The starting design is an 86-residue minibinder with two helices joined by a loop, and both helices lie against the target, coiled-coil-helix-coiled-coil-helix domain-containing protein 7 from Blattoidea. All structures and binding effects here are computed estimates that experiments would have to confirm.

Target sequence: MFNGSYGYEEPKSKEERDEFRNKLRQHKNEINNPCIKENDMVFKCLENNNYQHDKCTDYFQNYNSCKTFWGKIRAERRQQGKVPHLPPLEEREKIRAHYVTSKKSANT

Starting binder: NNEKDLLDLLEELIELLLDLFDKNEEQFYEQVEEIGENKSSSDEDEEDAIKKIKKLKKQYKEMKEKFEEYLLKLELIYLKLLEKNQ

Computed backbone of the complex, before any changes:
Amino acid sequence: MFNGSYGYEEPKSKEERDEFRNKLRQHKNEINNPCIKENDMVFKCLENNNYQHDKCTDYFQNYNSCKTFWGKIRAERRQQGKVPHLPPLEEREKIRAHYVTSKKSANT
Amino acid sequence: NNEKDLLDLLEELIELLLDLFDKNEEQFYEQVEEIGENKSSSDEDEEDAIKKIKKLKKQYKEMKEKFEEYLLKLELIYLKLLEKNQ
Repeated sequence: MFNGSYGYEEPKSKEERDEFRNKLRQHKNEINNPCIKENDMVFKCLENNNYQHDKCTDYFQNYNSCKTFWGKIRAERRQQGKVPHLPPLEEREKIRAHYVTSKKSANT
Repeated sequence: NNEKDLLDLLEELIELLLDLFDKNEEQFYEQVEEIGENKSSSDEDEEDAIKKIKKLKKQYKEMKEKFEEYLLKLELIYLKLLEKNQ
């Protein structure tokens, strides 16, 4: 493991490099995914309506609601020490459902 | 203690980058709206307005990609620091 006074010039083992790359792919997907459809719908509405904002207000509200929802999830996971701060795709459906259930169970 | 303070600082930096992107995105949509309003007041500027909007959209997408790259790097540094403390 030594190659001088610092001990590193080469990266860590192959297994550690593979694990790092997998985490990198996971984080990239999570960042690229939270509200991309909603944003694309805003652009599409603007293009179809001569870039008139007042004809696309519902699409902007939908996009902003999506950003607000996932912003809350990111903040909650950060406070809980969870990583990644934005969950993977398969967990997002469960988190959305759990959030709805938590509103109902606050009465117990 | 110093590692926990560094984690807190990285969290704050991540939040600042998210806020900065939101403000940049708001400015993009405001510019698109402004061009759309001027397009309705001009005869032959419709083609120029569409070109301006396409240029703004390209610049916005490039900035979004750079921002997402920086955010990803910060989150990976945060993750690596968290794993070192475990």

On the binder's first helix, Tyr29 sits among the target's Val42, Phe43, Leu46 and Phe60, while Glu15 and Glu25 form salt bridges with the target's Arg78 and Lys67. The second helix runs from the target's Tyr51 past Phe43 and Ile31 to Val83. Each candidate carries binder mutations made on the working design, the best so far, and is compared with it.

The first candidate combines Glu33Gln and Leu79Glu. Glu33, on the first helix, rests against the target's His53, and Leu79, on the second, against the target's Val83. Scoring the pair suggests better binding, and it becomes the working design. Both new side chains keep the same partners, and Glu68 gains a backbone hydrogen bond with the target's Asn32. These small differences do not reveal which mutation helps.

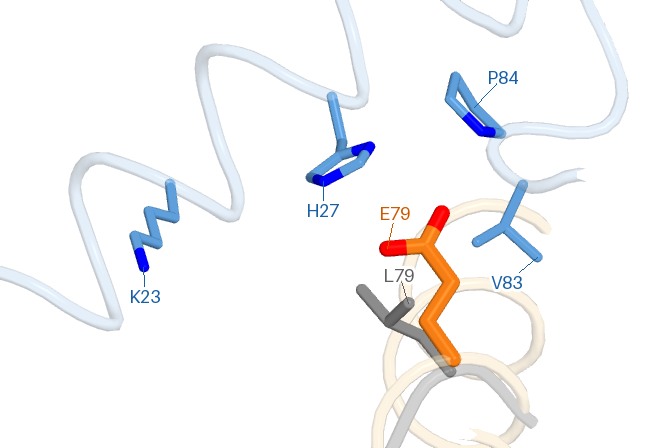
Leu79Glu near the target's His27 and Val83, with the old side chain gray, the new one orange and target residues blue. In every panel, a dashed line is a polar contact in that particular model; the description keeps to bonds found in a majority of the models.

Glu15Asp shortens a side chain that lies along the target's Arg78 and pairs with its charge. The variant is predicted to bind about as well as the working design and is not kept. Asp15 holds the salt bridge but loses the packing, and Glu68's new hydrogen bond disappears. In this pose, either acid seems adequate.

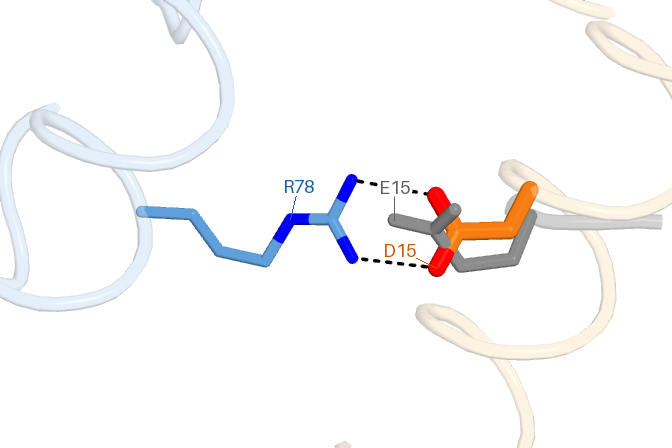
Glu15Asp with the target's Arg78.

Tyr29Leu comes with Leu72Ile. Tyr29 covers the hydrophobic patch around the target's Phe43 and hydrogen-bonds to the target's Asn39; Leu72, on the second helix, touches the target's Leu24 and His27. In the model, the pair makes the binder less sticky toward the target. The binder adopts a different pose, in which Leu29 still reaches much of the patch but has no hydroxyl for Asn39, and Ile72 makes no lasting contact. Either loss could be responsible.

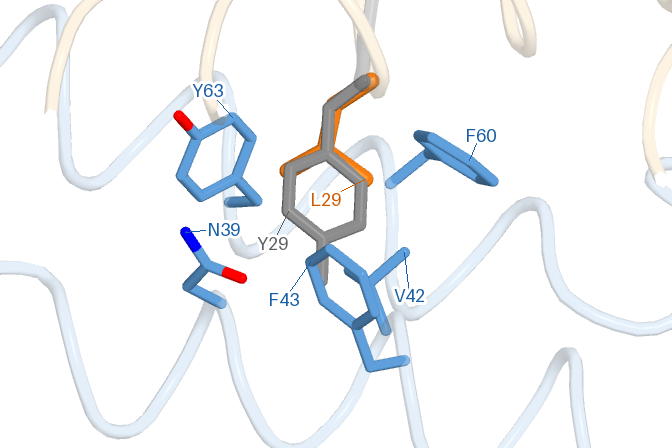
Tyr29Leu among the target's Asn39, Val42, Phe43, Phe60 and Tyr63.

Lys39Thr and Glu46Thr alter the loop and the early part of the second helix. Lys39 hydrogen-bonds to the target's Asn50, including its backbone, and Glu46 just grazes that residue. The mutations are predicted to hurt binding badly, and the binder can no longer be placed reliably. Threonine may be too short to replace the lysine, and it also suits helices poorly, but neither idea is tested alone.

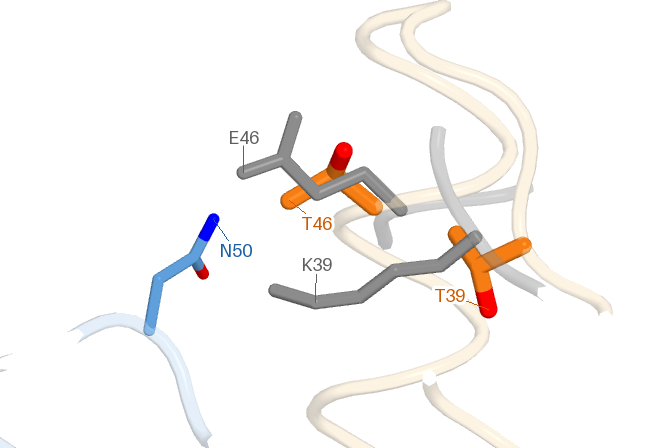
Lys39Thr and Glu46Thr with the target's Asn50.

Leu71Phe and Glu79Gln both lie on the second helix, where Leu71 meets the target's Asn32 and Glu79 the target's Val83. The calculation points to poorer binding. The binder moves, Phe71 finds no stable partner, Gln79 only brushes Val83, and Glu75 loses its salt bridge to the target's Arg74. The ring may fit badly here, though the lost charge could also contribute.

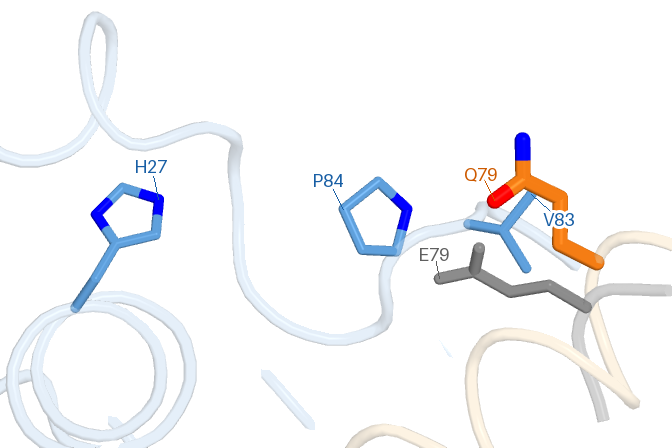
Glu79Gln near the target's His27, Val83 and Pro84.

Another candidate joins Leu71Phe to Glu46Leu, replacing the leucine against the target's Asn32 and the glutamate at the edge of the target's Asn50. It behaves in the prediction as a severely compromised binder, with no dependable placement. Both candidates containing Phe71 fare worse, which casts suspicion on the ring, but so do both that replace Glu46.

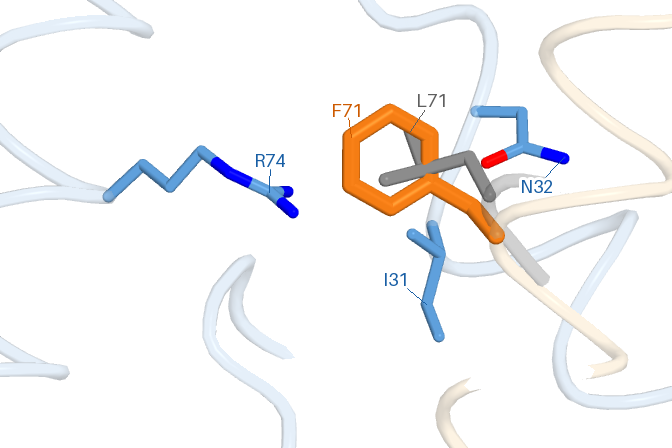
Leu71Phe near the target's Ile31, Asn32 and Arg74.

Gly36Gln and Lys73Asp change positions that do little so far: Gly36, late in the first helix, skims the target's Tyr51, and Lys73, on the second, has no regular partner. Together they render the modelled binder stickier, and this becomes the working design. Gln36 lies against the target's Tyr51 and Gln52 and hydrogen-bonds to the backbone of Asn50. Asp73 forms a salt bridge with the target's Arg21, which a lysine would tend to repel. The binder also resettles, bringing Glu15 to the target's Arg74 and His85 while Glu25 loses its bridge to the target's Lys67. Either mutation, or both, could account for the gain.

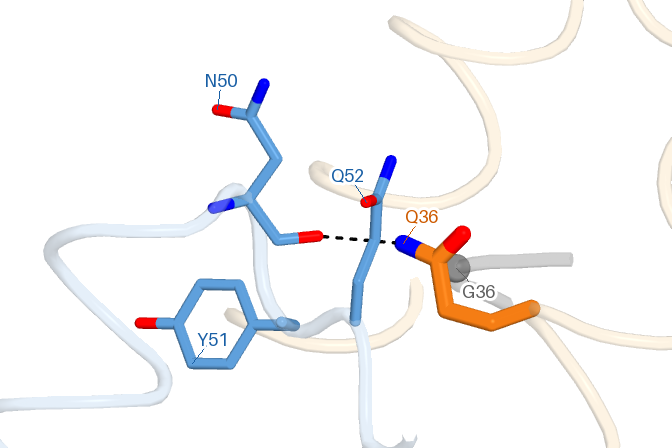
Gly36Gln with the target's Asn50, Tyr51 and Gln52.

Leu18Gly removes a first-helix side chain that now leans on the target's Asn32. It is expected to hurt binding greatly. Gly18 holds no contact, the binder slides, and Glu15 parts from the target's His85. Glycine probably both leaves a gap and loosens the helix.

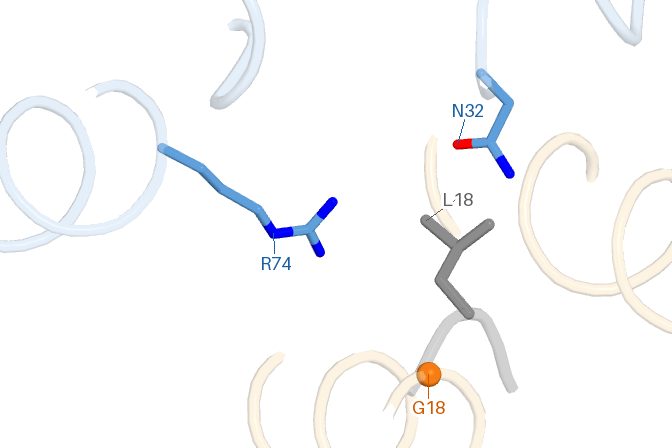
Leu18Gly near the target's Asn32 and Arg74.

Glu15Asp returns in a changed setting, with Glu15 now paired with the target's Arg74 and hydrogen-bonded to His85. Scoring suggests better binding, and the mutation joins the working design. Asp15 bridges both Arg74 and Arg78, keeps His85 and adds a backbone hydrogen bond with Arg74. Further along, Leu18 regains Arg74, Phe21 meets the target's Asn33, and Asp22 pairs with the target's Lys67. The shorter acid plausibly lets the helix sit closer in this pose, so a mutation that is neutral in one background can help in another.

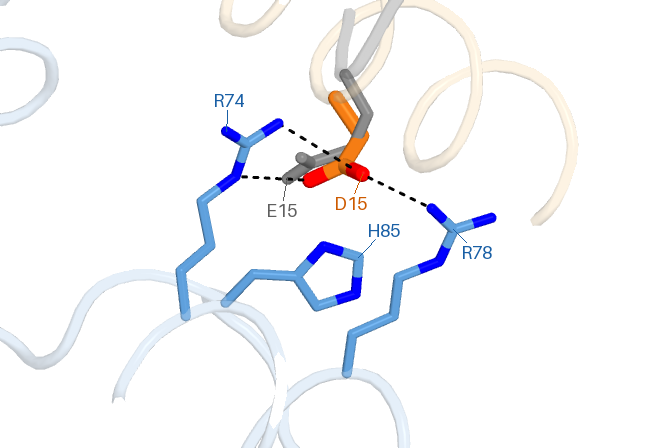
Glu15Asp with the target's Arg74, Arg78 and His85.

Glu11Ser is paired with Lys57Arg. Glu11, early in the first helix, touches the target's Val83. Lys57, on the second, lies against the target's Phe43, forms a salt bridge with Glu47 and hydrogen-bonds to Tyr51. The variant is computed to be a weaker binder. Ser11 hardly reaches the target, Arg57 keeps Phe43 and Glu47 but drops the bond to Tyr51, and Glu25 loses its bridge to the target's Lys67. The cost could come from either site.

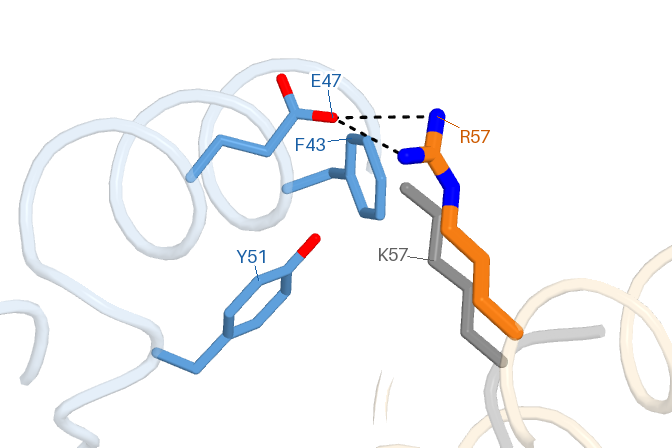
Lys57Arg with the target's Phe43, Glu47 and Tyr51.

Leu18Phe enlarges the side chain that sits between the target's Asn32 and Arg74. The model makes this binder far less sticky. Phe18 keeps only Arg74, the binder is displaced, and Asp15 loses its hydrogen bonds with Arg74 and His85. Since glycine also fares much worse, the site appears to need a side chain of about leucine's size and shape.

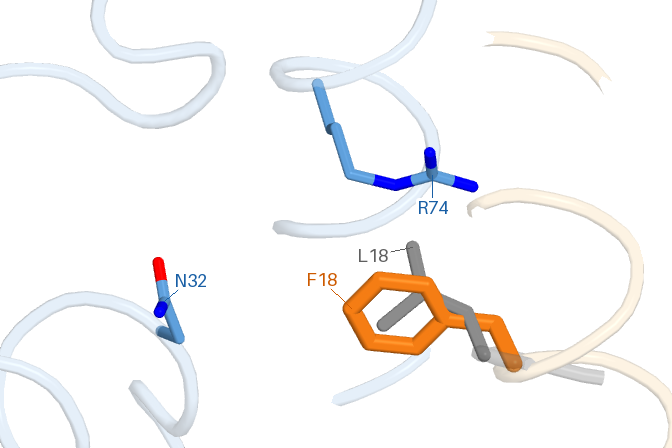
Leu18Phe near the target's Asn32 and Arg74.

Tyr29Phe with Lys57Arg removes the hydroxyl that bonds to the target's Asn39 and swaps the lysine spanning the target's Phe43, Glu47 and Tyr51. The combination seems, by prediction, to hurt binding. Phe29 stays on the hydrophobic patch but loses Asn39 and Tyr63, while Arg57 retains its polar links and leaves Phe43. Both replacements of Tyr29 lack the hydroxyl, which hints at its value, although each arrives with another mutation.

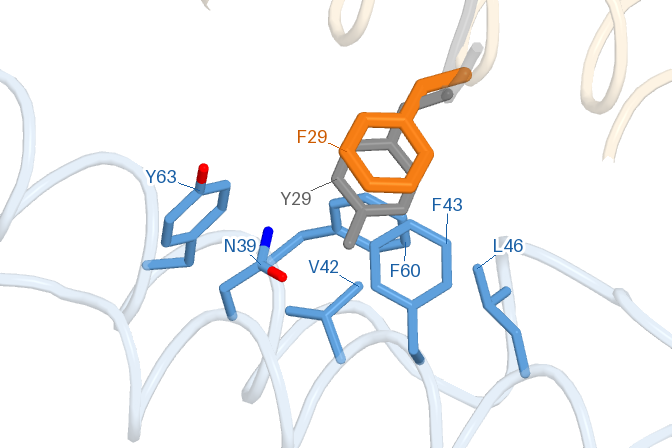
Tyr29Phe among the target's Asn39, Val42, Phe43, Leu46, Phe60 and Tyr63.

Glu37Ala accompanies the same Lys57Arg. Glu37, on the first helix, has no consistent target contact, unlike the well-connected Lys57. The estimate is much poorer binding. Ala37 also stays clear of the target, Arg57 keeps the target's Glu47 and Tyr51 but leaves Phe43, and Asp22 loses its bridge to the target's Lys67. The contacts do not explain so large a drop. Arg57 fares worse in every pairing, so lysine looks preferable, though arginine is never tried alone.

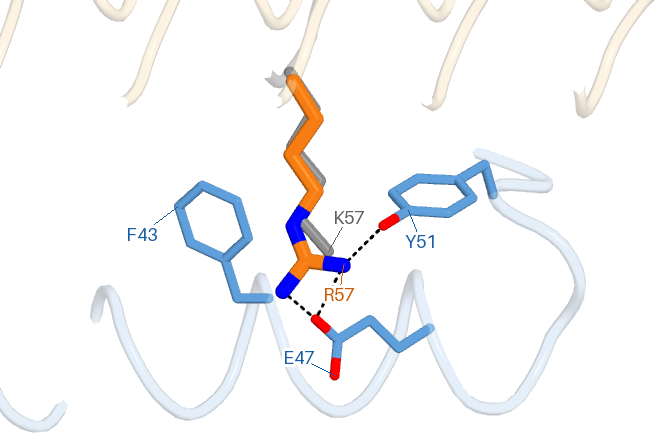
Lys57Arg beside the target's Phe43, Glu47 and Tyr51.

Glu12Asn and Ile53Ala replace a first-helix glutamate with no settled partner and a second-helix isoleucine resting on the target's Tyr51. The modelled variant behaves as a poorer binder. Asn12 gains a hydrogen bond to the target's Arg78, Ala53 still touches Tyr51, and Phe21 loses the target's Asn33. Alanine presumably covers less of the tyrosine ring, though removing a negative charge near the arginine could matter too.

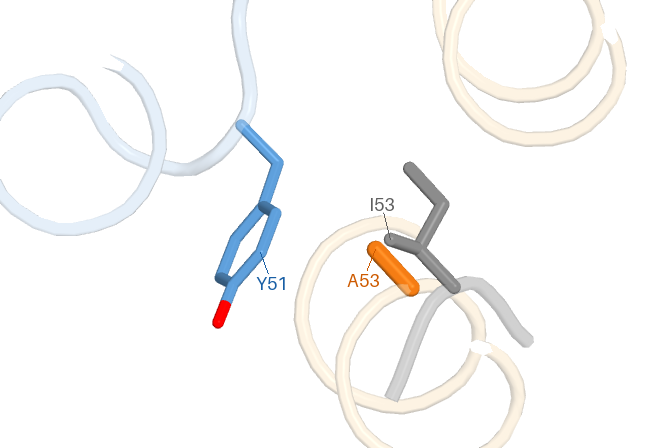
Ile53Ala with the target's Tyr51.

Glu79Gln and Leu82Trp alter the end of the second helix, where Glu79 now forms a salt bridge with the target's Lys28 and Leu82 has no lasting contact. They leave the binder much less sticky in the prediction. Both new side chains settle against the target's Val83, the binder repositions, and Asp15 loses its polar links to the target's Arg74. Giving up the Lys28 bridge, or drawing the helix toward Val83 with a large ring, may upset the wider fit.

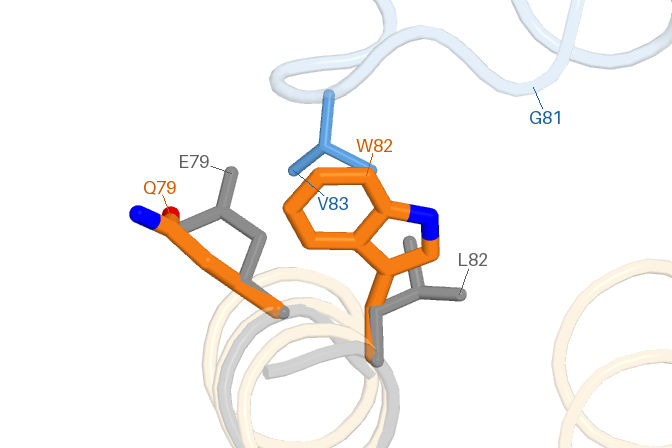
Glu79Gln and Leu82Trp near the target's Gly81 and Val83.

Asp43Gly changes a residue at the start of the second helix that does not engage the target. It is predicted to make little difference to binding and is not adopted. Gly43 makes no contact either, and Glu69 merely stops lying against the target's Arg25. Glycine is probably tolerated because the position is away from the interface and near the loop.

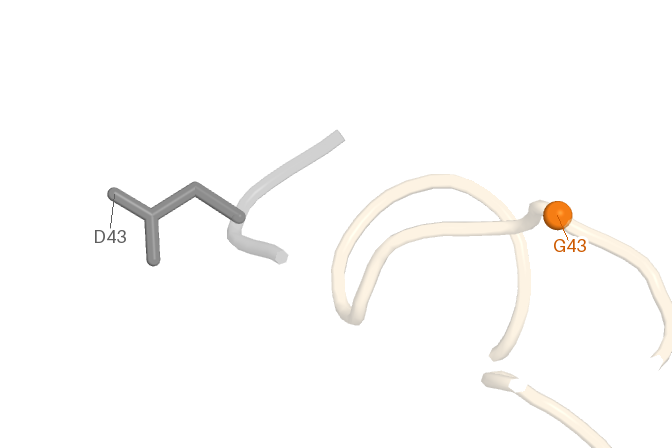
Asp43Gly, with no target residue close enough to be drawn.

The best design overall carries Glu15Asp, Glu33Gln, Gly36Gln, Lys73Asp and Leu79Glu. Its predicted binding is far better than the starting design's, and its interface is modelled with confidence.

Final binder: NNEKDLLDLLEELIDLLLDLFDKNEEQFYEQVQEIQENKSSSDEDEEDAIKKIKKLKKQYKEMKEKFEEYLLDLELIYEKLLEKNQ

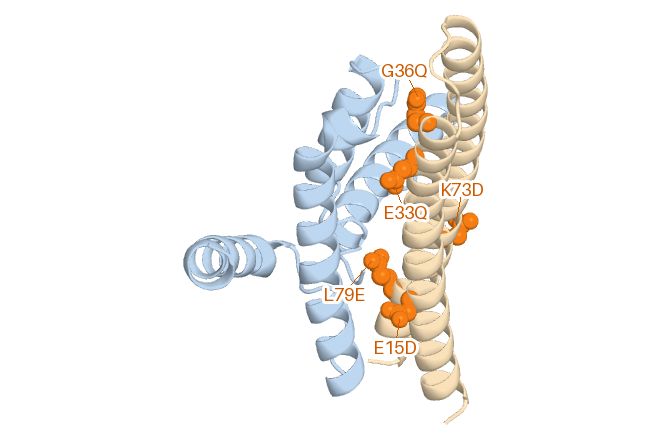
The whole final complex, with the target pale blue, the binder pale orange and side chains that differ from the start as orange spheres.

For this target, the predictions favor a hydrophobic and aromatic center flanked by acids. Binder Tyr29 supplies a ring for the target's Val42, Phe43, Leu46 and Phe60 and a hydroxyl for Asn39, supported by binder Phe28 and Tyr60. Around the target's Tyr51, the preferred set is a hydrogen-bonding Gln36, a hydrophobic Ile53, and Lys57, which also reaches the target's Glu47. Binder positions 18 and 72 suit leucine, the clearest evidence being at 18.

The target's basic residues call for negative charge: binder Asp15 for Arg74 and Arg78, Asp22 and Glu25 for Lys67, Glu68, Glu69 and Asp73 for Arg21 and Arg25, and Glu79 for Lys28. Of these, only position 15 is tested alone, and its preference for aspartate depends on the background.

The predictions argue most firmly against glycine or phenylalanine at binder position 18. On the weaker evidence of paired mutations, they also disfavor Arg57, large rings at 71 and 82, neutralizing Glu79, and replacing Tyr29, Lys39 or Glu46.